Scientist: The target is bacterial hypoxanthine-guanine phosphoribosyltransferase: MSVDLAHIRQVMAEADCLYTEAQVEAAIAAVAQQINGELAERNPVVFCVMNGGLIFSGKLLPKLSFPLELSYLHATRYRNETSGGELFWKAKPEISFIDRDVLIIDDILDEGHTLGAIIDFCRHAGASAVHTAVLIDKDHQRKARPDLKADYVGLSCIDRYIFGYGMDYKGYWRNAPGIYAVKGM

The starting binder is: MLTLEDIRKMVEDANKEKGELSSEDFEDLVVIAQELYEKSGGKLSREEMEKIIRKYYKEIQEEEKRRR

Predicted starting complex, target first:
């Protein structure tokens, strides 16, 4: 595979900064306050969705001041008109969550096909409740389901091609320290 | 009967022929292809697997376009 690193660097150089690192960190702290207020007595199992959710999880979790069990999952899904899509696991949940509150942490709710499938999987497998936290909710009308919402949202973001804080540009810039939009997109 | 490594090689060949996937998207396609082959009980032919791989390669590219 031949990667054009000059292009990858240029994308960052030309990107519009939609939210600074300081703004993102403040949003994460606000999400933490909400979760502390609501889940402190629930003894939840937390699943960090990889790879996109890694950075948000790492920033959020130390701000949660109650007992929780921590795990991760890694799934992919692609549209299929006949089946409504299948969930393919790179890493299945390894901690039992039967009769538990589950908190799923991901970087973004865009169309939400994969997040929706993960929610359904957890519910059907026996979770007593499924809660979701995303750093970014993308503001558009293309959600996989009419009422698909995250329970905890860091920032609402306009419908552009964004990266940073876990979201990637062609596998790059998940580590960008802010929320950036690709120029002209 | 194809091995899981045979399936990975077929994905490598498709990626080389059609264009470049990110490393993450490449591994997603490998997972999809290997799981579908295993669900078939190893009964899908090489030709059938090649069609499946091309289908999901296209789906991955369409998802990237929708981000734009």
């Amino acid at each position: 595979m031949s990667v054009d690193l000059a292009h990858i660097r240029q994308v960052m150089a030309e990107a519009d900064c939609l939210y600074t690192e300081a703004q993102v960190e403040a949003a994460i702290a606000a999400v933490a306050q909400q979760i502390n207020g609501e889940l402190a007595e629930r003894n939840p199992v937390v699943f960090c969705v990889m790879n996109g959710g890694l950075i948000f999880s790492g920033k959020l979790l130390p701000k949660l001041s109650f007992p929780l069990e921590l795990s991760y999952l890694h799934a992919t899904r692609y549209r299929n008109e006949t089946s409504g899509g299948e969930l393919f696991w790179k890493a299945k949940p390894e901690i039992s969550f039967i009769d538990r509150d589950v908190l799923i942490i991901d970087d973004i709710l865009d169309e939400g096909h994969t997040l929706g499938a993960i929610i359904d999987f957890c519910r059907h497998a026996g979770a007593s409740a499924v809660h979701t936290a995303v750093l970014i909710d993308k503001d558009h009308q293309r959600k996989a389901r009419p009422d698909l919402k995250a329970d905890y949202v860091g920032l609402s973001c306009i419908d552009r091609y964004i990266f940073g804080y876990g979201m990637d540009y062609k596998g790059y810039w998940r580590n960008a320290p802010g929320i950036y939009a690709v120029k002209g997109m | 009967m194809l091995t899981l490594e045979d399936i990975r090689k077929m994905v490598e060949d498709a990626n080389k022929e059609k264009g470049e996937l990110s490393s993450e998207d490449f591994e997603d396609l490998v997972v999809i292809a290997q799981e579908l082959y295993e669900k078939s009980g190893g009964k899908l032919s090489r030709e059938e697997m090649e069609k499946i791989i091309r289908k999901y390669y296209k789906e991955i590219q369409e998802e990237e376009k929708r981000r734009r």

Colleague: Every structure and effect on binding here is a computed, presumably reasonable guess, not a measurement.

Scientist: The first trial makes A14V, Q34E and E59Q in the binder. Ala14 and Gln34 have no steady contacts, and Glu59, on helix 3, grazes the target's Tyr78 and Arg79. What happens?

Colleague: The mutations are predicted to be tolerated, with no real change, so the starting design remains the parent sequence. Val14 and Glu34 stay off the interface, and Gln59 only brushes target Tyr78.

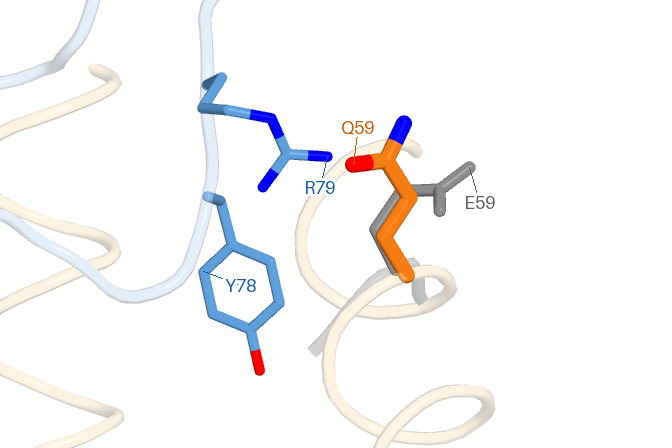
E59Q near target Tyr78 and Arg79, with the old side chain gray, the new one orange and target residues blue. Dashes in these pictures mark polar contacts in a single prediction; the text counts only contacts that most of the models share.

Scientist: What about L21W, D28K, R67K and R68K? Leu21 grazes target Met1. Asp28, on helix 2, hydrogen-bonds to target Thr76 and Tyr78 and pairs with Lys90. Both arginines rest on target Tyr161, and Arg67 also bonds to Ile162 and Asp168.

Colleague: Predicted affinity decreases sharply. Trp21 packs against target Met1, but Lys28 loses the hydrogen bonds and salt bridge, and Lys67 loses arginine's bonds to the target backbone. Either loss could matter.

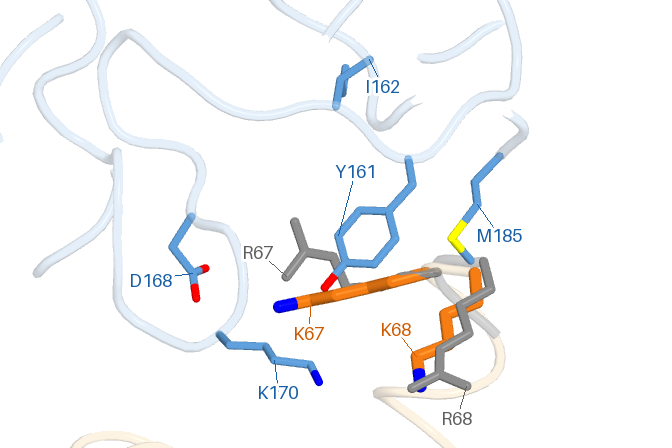
R67K and R68K with target Tyr161, Ile162, Asp168, Lys170 and Met185.

Scientist: And E27M, I32Y and E63N? Glu27 brushes target Lys90, Ile32 nestles against target Thr76, Tyr78 and Phe88, and Glu63 lies on that same tyrosine.

Colleague: The modelled interaction gets weaker. Tyr32 hydrogen-bonds to target Glu81 but leaves Thr76, while Met27 and Asn63 touch little. Tyrosine may fit isoleucine's site poorly.

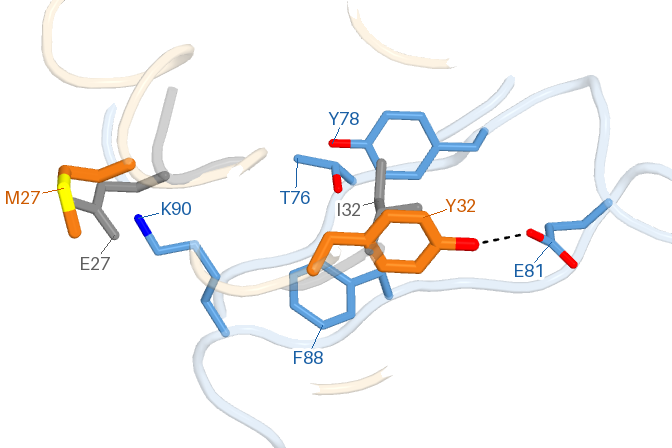
I32Y and E27M with target Thr76, Tyr78, Glu81, Phe88 and Lys90.

Scientist: Next come E24D, D28S, E59A and R66K. Glu24 bonds to target Asn51 and Arg174, Asp28 pairs with target Lys90, Glu59 makes glancing contacts, and Arg66 sits near the like-charged target Arg79.

Colleague: Predicted affinity is lower. The shorter Asp24 keeps target Arg174 but misses Asn51, and Ser28 offers target Lys90 only a hydrogen bond. Reach and charge both seem to count.

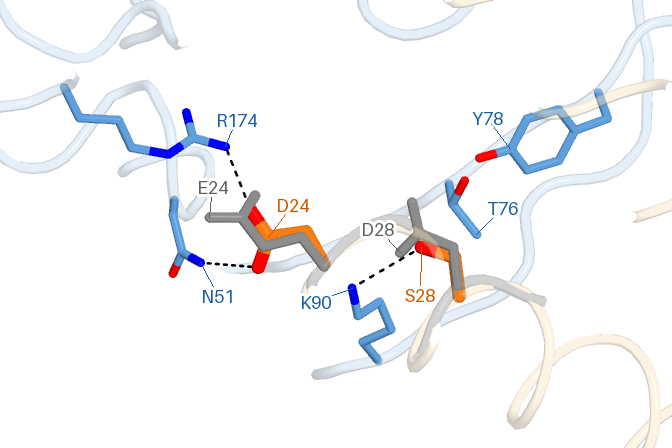
E24D and D28S with target Asn51, Thr76, Tyr78, Lys90 and Arg174.

Scientist: How do D25I, E63L, R66E and R67Y fare? Asp25 skims target Tyr78, Glu63 leans on it, Arg66 neighbors target Arg79, and Arg67 holds target Tyr161, Ile162 and Asp168.

Colleague: They are predicted to be severely damaging, and the binder has no reliable placement. Tyrosine cannot supply Arg67's positive charge, which is one plausible cause.

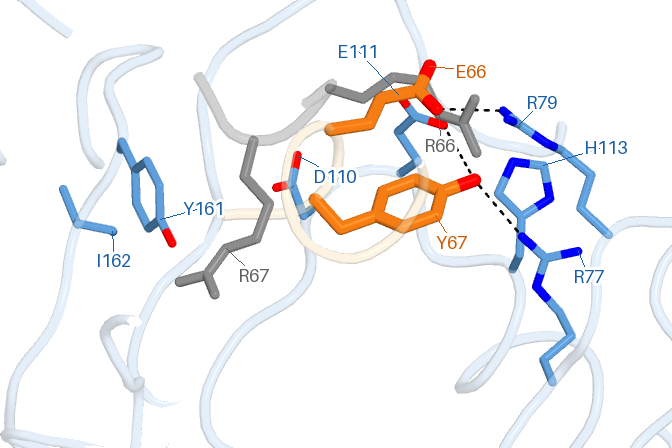
R67Y and R66E with target Arg77, Arg79, Asp110, Glu111, Tyr161 and Ile162.

Scientist: Then E24K, E27K, E63A and R67Q? Glu24 and Arg67 form salt bridges with target Arg174 and Asp168, Glu27 grazes target Lys90, and Glu63 contacts target Tyr78.

Colleague: Predicted affinity is far lower, and the binding position becomes uncertain. Removing both of those charge pairs at once is a likely reason.

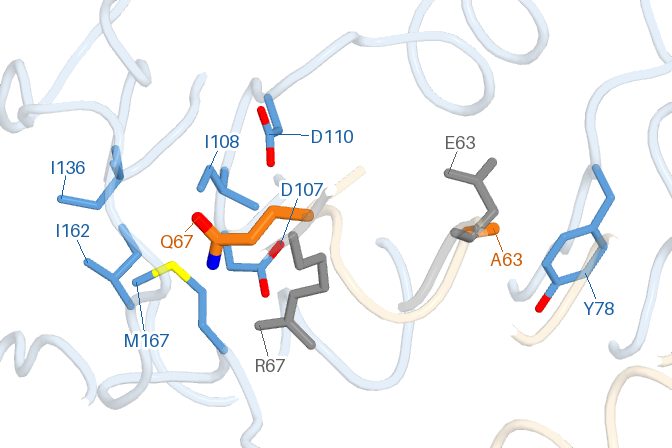
R67Q and E63A laid onto the parent sequence's pose, with target Tyr78, Asp107, Asp110 and Ile162.

Scientist: Consider E27Y, I32V, I60Y and E64W. Glu27 skims target Lys90, both isoleucines contact target Tyr78, and Glu64 hydrogen-bonds to target Tyr161.

Colleague: The modelled interaction gets weaker. The binder shifts, Tyr27 settles against target Lys90, and Val32 loses target Thr76. Tyr60 and Trp64 find no steady partners, so their bulk may be poorly accommodated.

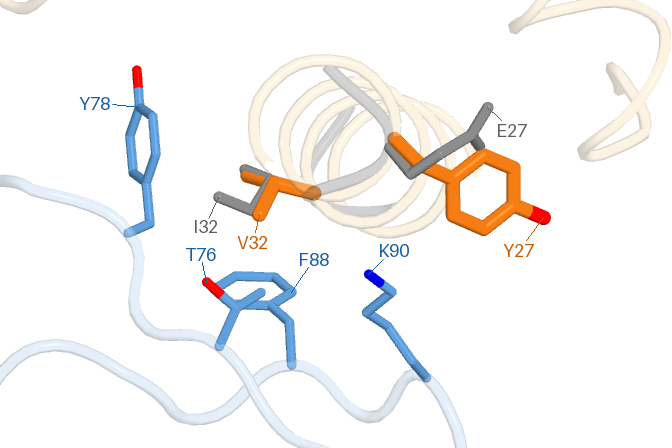
I32V and E27Y with target Thr76, Tyr78, Phe88 and Lys90.

Scientist: What of E35W, K55T, R66Y and R67Y? Glu35 rests on target Phe88, Lys55 brushes target Asn80, Arg66 lies near target Arg79, and Arg67 pairs with target Asp168.

Colleague: Predicted affinity decreases. The binder moves, and Trp35 covers target Tyr78 and Phe88, but the new tyrosines make only faint contact. The added packing apparently cannot replace Arg67's polar bonds.

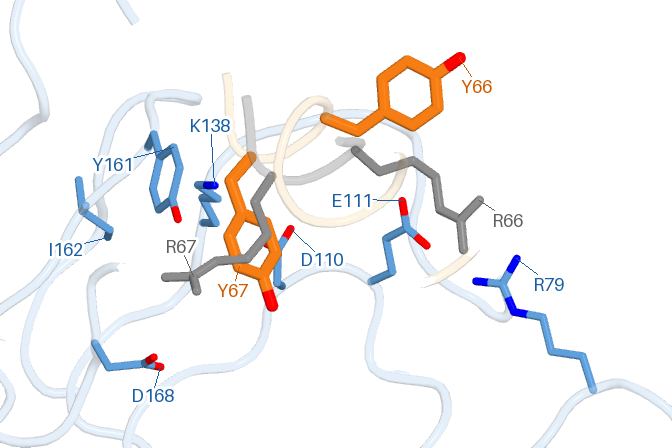
R67Y and R66Y with target Arg79, Asp110, Glu111, Lys138, Tyr161, Ile162 and Asp168.

Scientist: And S23V, E24T, E35V and R66W? Ser23 grazes target Met1, Glu24 holds target Asn51 and Arg174, Glu35 touches target Phe88, and Arg66 is near target Arg79.

Colleague: This set is predicted to be highly damaging, leaving no dependable binding arrangement. Threonine lacks Glu24's charge and length, though the other mutations may contribute.

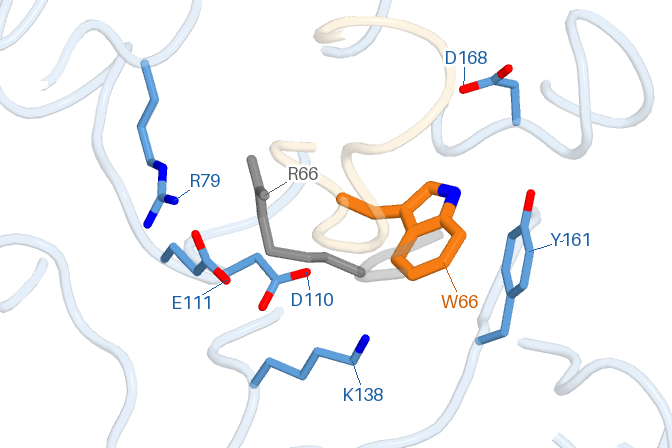
R66W laid onto the parent sequence's pose, with target Arg79, Asp110, Glu111, Lys138, Tyr161 and Asp168.

Scientist: Now take E35Q, Y56S, E59Q and R68H. Glu35 lies on target Phe88, Tyr56 on target Tyr78, and Glu59 grazes target Tyr78 and Arg79. Arg68 contacts target Tyr161 and Met185, near the positive Lys170.

Colleague: Predicted affinity increases, and this becomes the parent sequence. Gln35 and Gln59 hydrogen-bond to the target backbone at Trp89 and Arg79, respectively, and binder Glu63 pairs with target Arg77. His68 probably eases repulsion from Lys170, and Ser56 may leave Tyr78 more room. E59Q brought no evident gain earlier, so any benefit may depend on its neighbors.

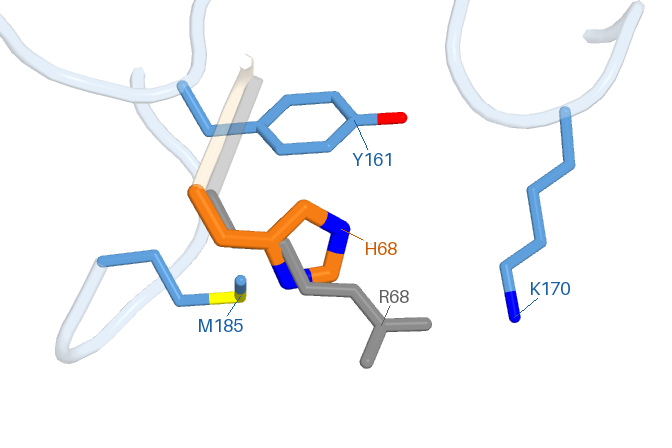
R68H with target Tyr161, Lys170 and Met185.

Scientist: On that background, what do S22P, Q34E and K65E do? Loop residue Ser22 skims target Met1, Lys170 and Gly171, while Gln34 and Lys65 lack steady contacts.

Colleague: They are predicted to be advantageous and are carried forward. Pro22 packs against target Lys170 and may stiffen the loop, and binder Arg66 now leans on target Glu111. Neither new glutamate steadily touches the target, so any help from them is presumably indirect.

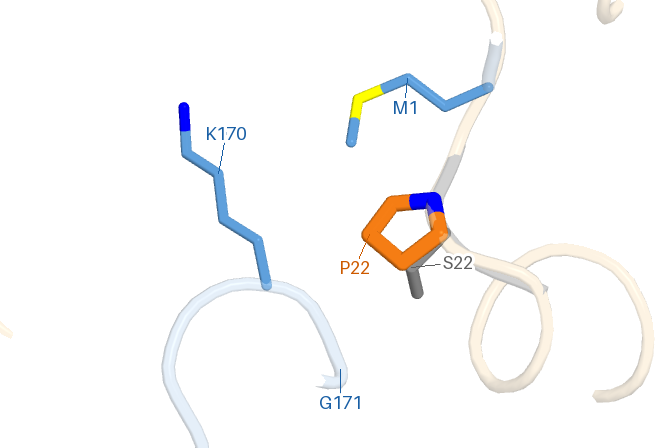
S22P with target Met1, Lys170 and Gly171.

Scientist: Next, E24K, I52M and R66D. Glu24 bonds to target Asn51 and Arg174, Ile52 brushes target Tyr78, and Arg66 now has a salt bridge with target Glu111.

Colleague: The modelled interaction gets much weaker. Lys24 finds target Asp168 but sits near the like-charged Arg174, and Asp66 loses contact. Both charge reversals probably work against the local surface.

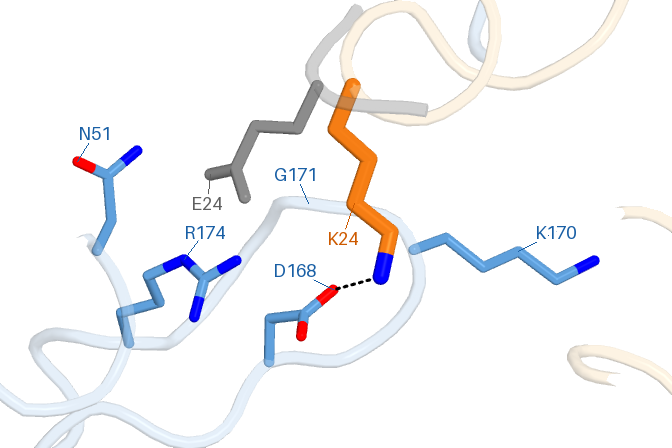
E24K with target Asn51, Asp168, Lys170, Gly171 and Arg174.

Scientist: How about I32Q, R54K and H68R? Ile32 sits among target Thr76, Tyr78 and Phe88, Arg54 has no steady partner, and His68 rests on target Tyr161 and Met185.

Colleague: Predicted affinity is lower. Gln32 hydrogen-bonds to target Thr76 and Arg77's backbone but abandons Phe88, suggesting that nonpolar packing suits this site better. Arg68 also brings positive charge back beside target Lys170.

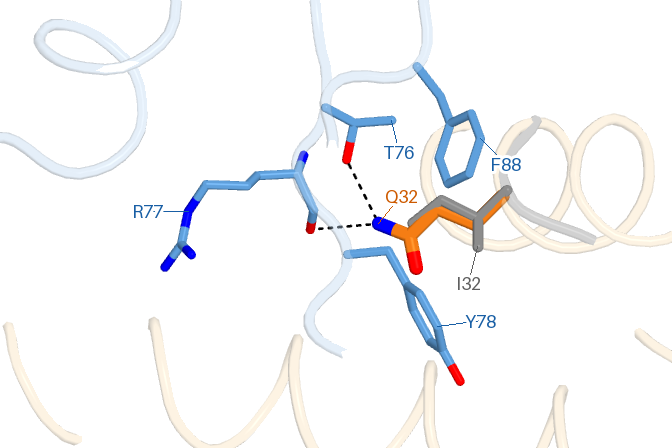
I32Q with target Thr76, Arg77, Tyr78 and Phe88.

Scientist: And D28Q, I52L, Q59D and H68Y? Asp28 pairs with target Lys90, Ile52 grazes target Tyr78, Gln59 holds target Tyr78 and Arg79, and His68 touches target Tyr161 and Met185.

Colleague: Predicted affinity decreases steeply. Gln28 forfeits the salt bridge, and although Asp59 gains one with target Arg79, it loses the backbone bond and Tyr78. Those losses seem the likelier causes, since Leu52 and Tyr68 keep similar contacts.

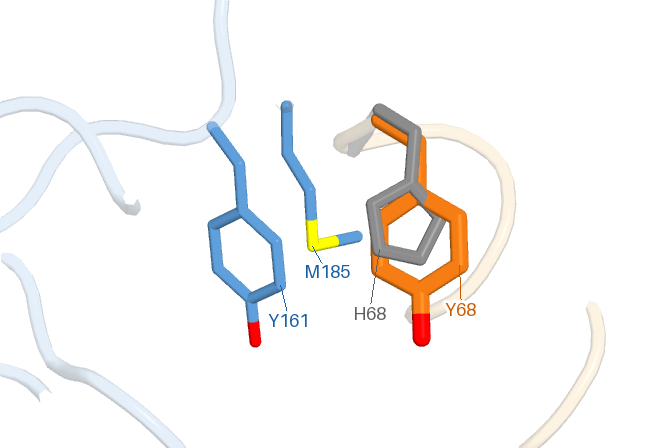
H68Y with target Tyr161 and Met185.

Scientist: What follows from I52V, K55A, E63H and R66W? Ile52 skims target Tyr78 and Lys55 packs against it. Lys55, Glu63 and Arg66 pair with target Glu81, Arg77 and Glu111, respectively.

Colleague: The modelled interaction gets far weaker. All those salt bridges vanish, and the replacements make slight contact at most, so helix 3 probably relies on these matched charges.

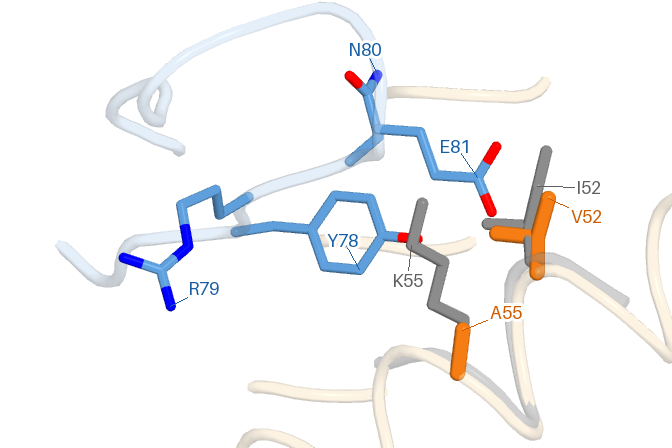
K55A and I52V with target Tyr78, Arg79, Asn80 and Glu81.

Scientist: And E5K, S56Y, Q59E and H68R? Glu5 lacks steady contacts, Ser56 and Gln59 lie against target Tyr78, Gln59 also bonds to target Arg79, and His68 covers target Tyr161 and Met185.

Colleague: Predicted affinity is much lower. Tyr56 leaves target Tyr78, Glu59 loses the backbone bond, and Arg68 again approaches target Lys170. These reversions probably undo the earlier gain, though their separate shares are unknown.

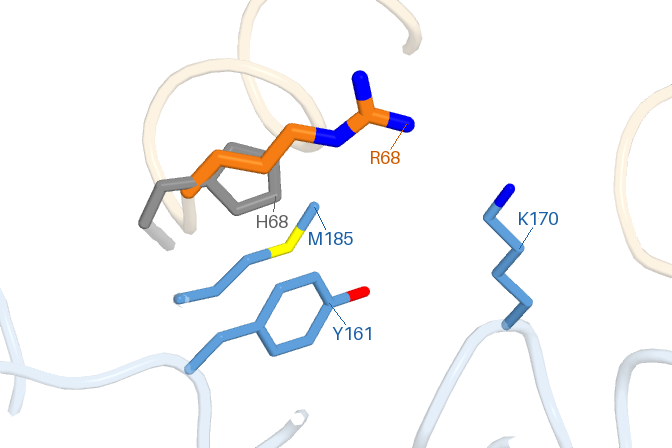
H68R with target Tyr161, Lys170 and Met185.

Scientist: Which design is best overall?

Colleague: The one carrying S22P, Q34E, E35Q, Y56S, E59Q, K65E and R68H. Its interface is confidently modelled, and its predicted affinity is far higher than at the start. Its sequence is: MLTLEDIRKMVEDANKEKGELPSEDFEDLVVIAEQLYEKSGGKLSREEMEKIIRKSYKQIQEEEERRH

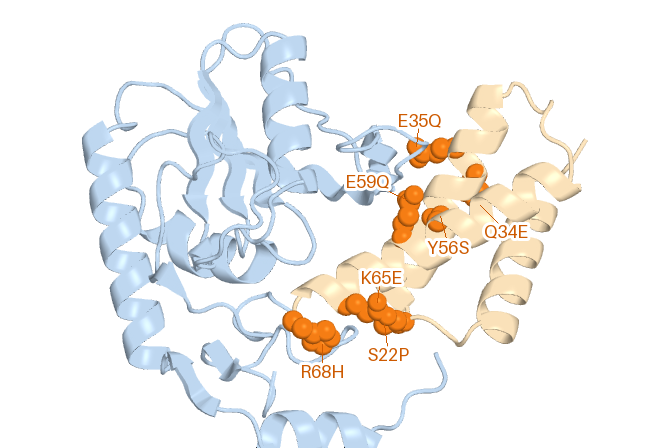
The final complex, with the target pale blue, the binder pale orange and side chains that differ from the start as orange spheres.

Scientist: So what does this target want from a binder?

Colleague: The predictions favor nonpolar Ile32 and Leu36 against target Tyr78 and Phe88, surrounded by matched charges. Binder Glu24, Asp28 and Glu63 meet target Arg174, Lys90 and Arg77, while binder Lys55, Arg66 and Arg67 meet target Glu81, Glu111 and Asp168. They also favor glutamines at binder positions 35 and 59 for backbone hydrogen bonds, a small residue at 56, proline at 22 and histidine at 68. They argue against removing or reversing the paired charges, replacing Ile32 or Arg67, and putting arginine beside target Lys170. Because the mutations came in groups, each single preference remains an inference.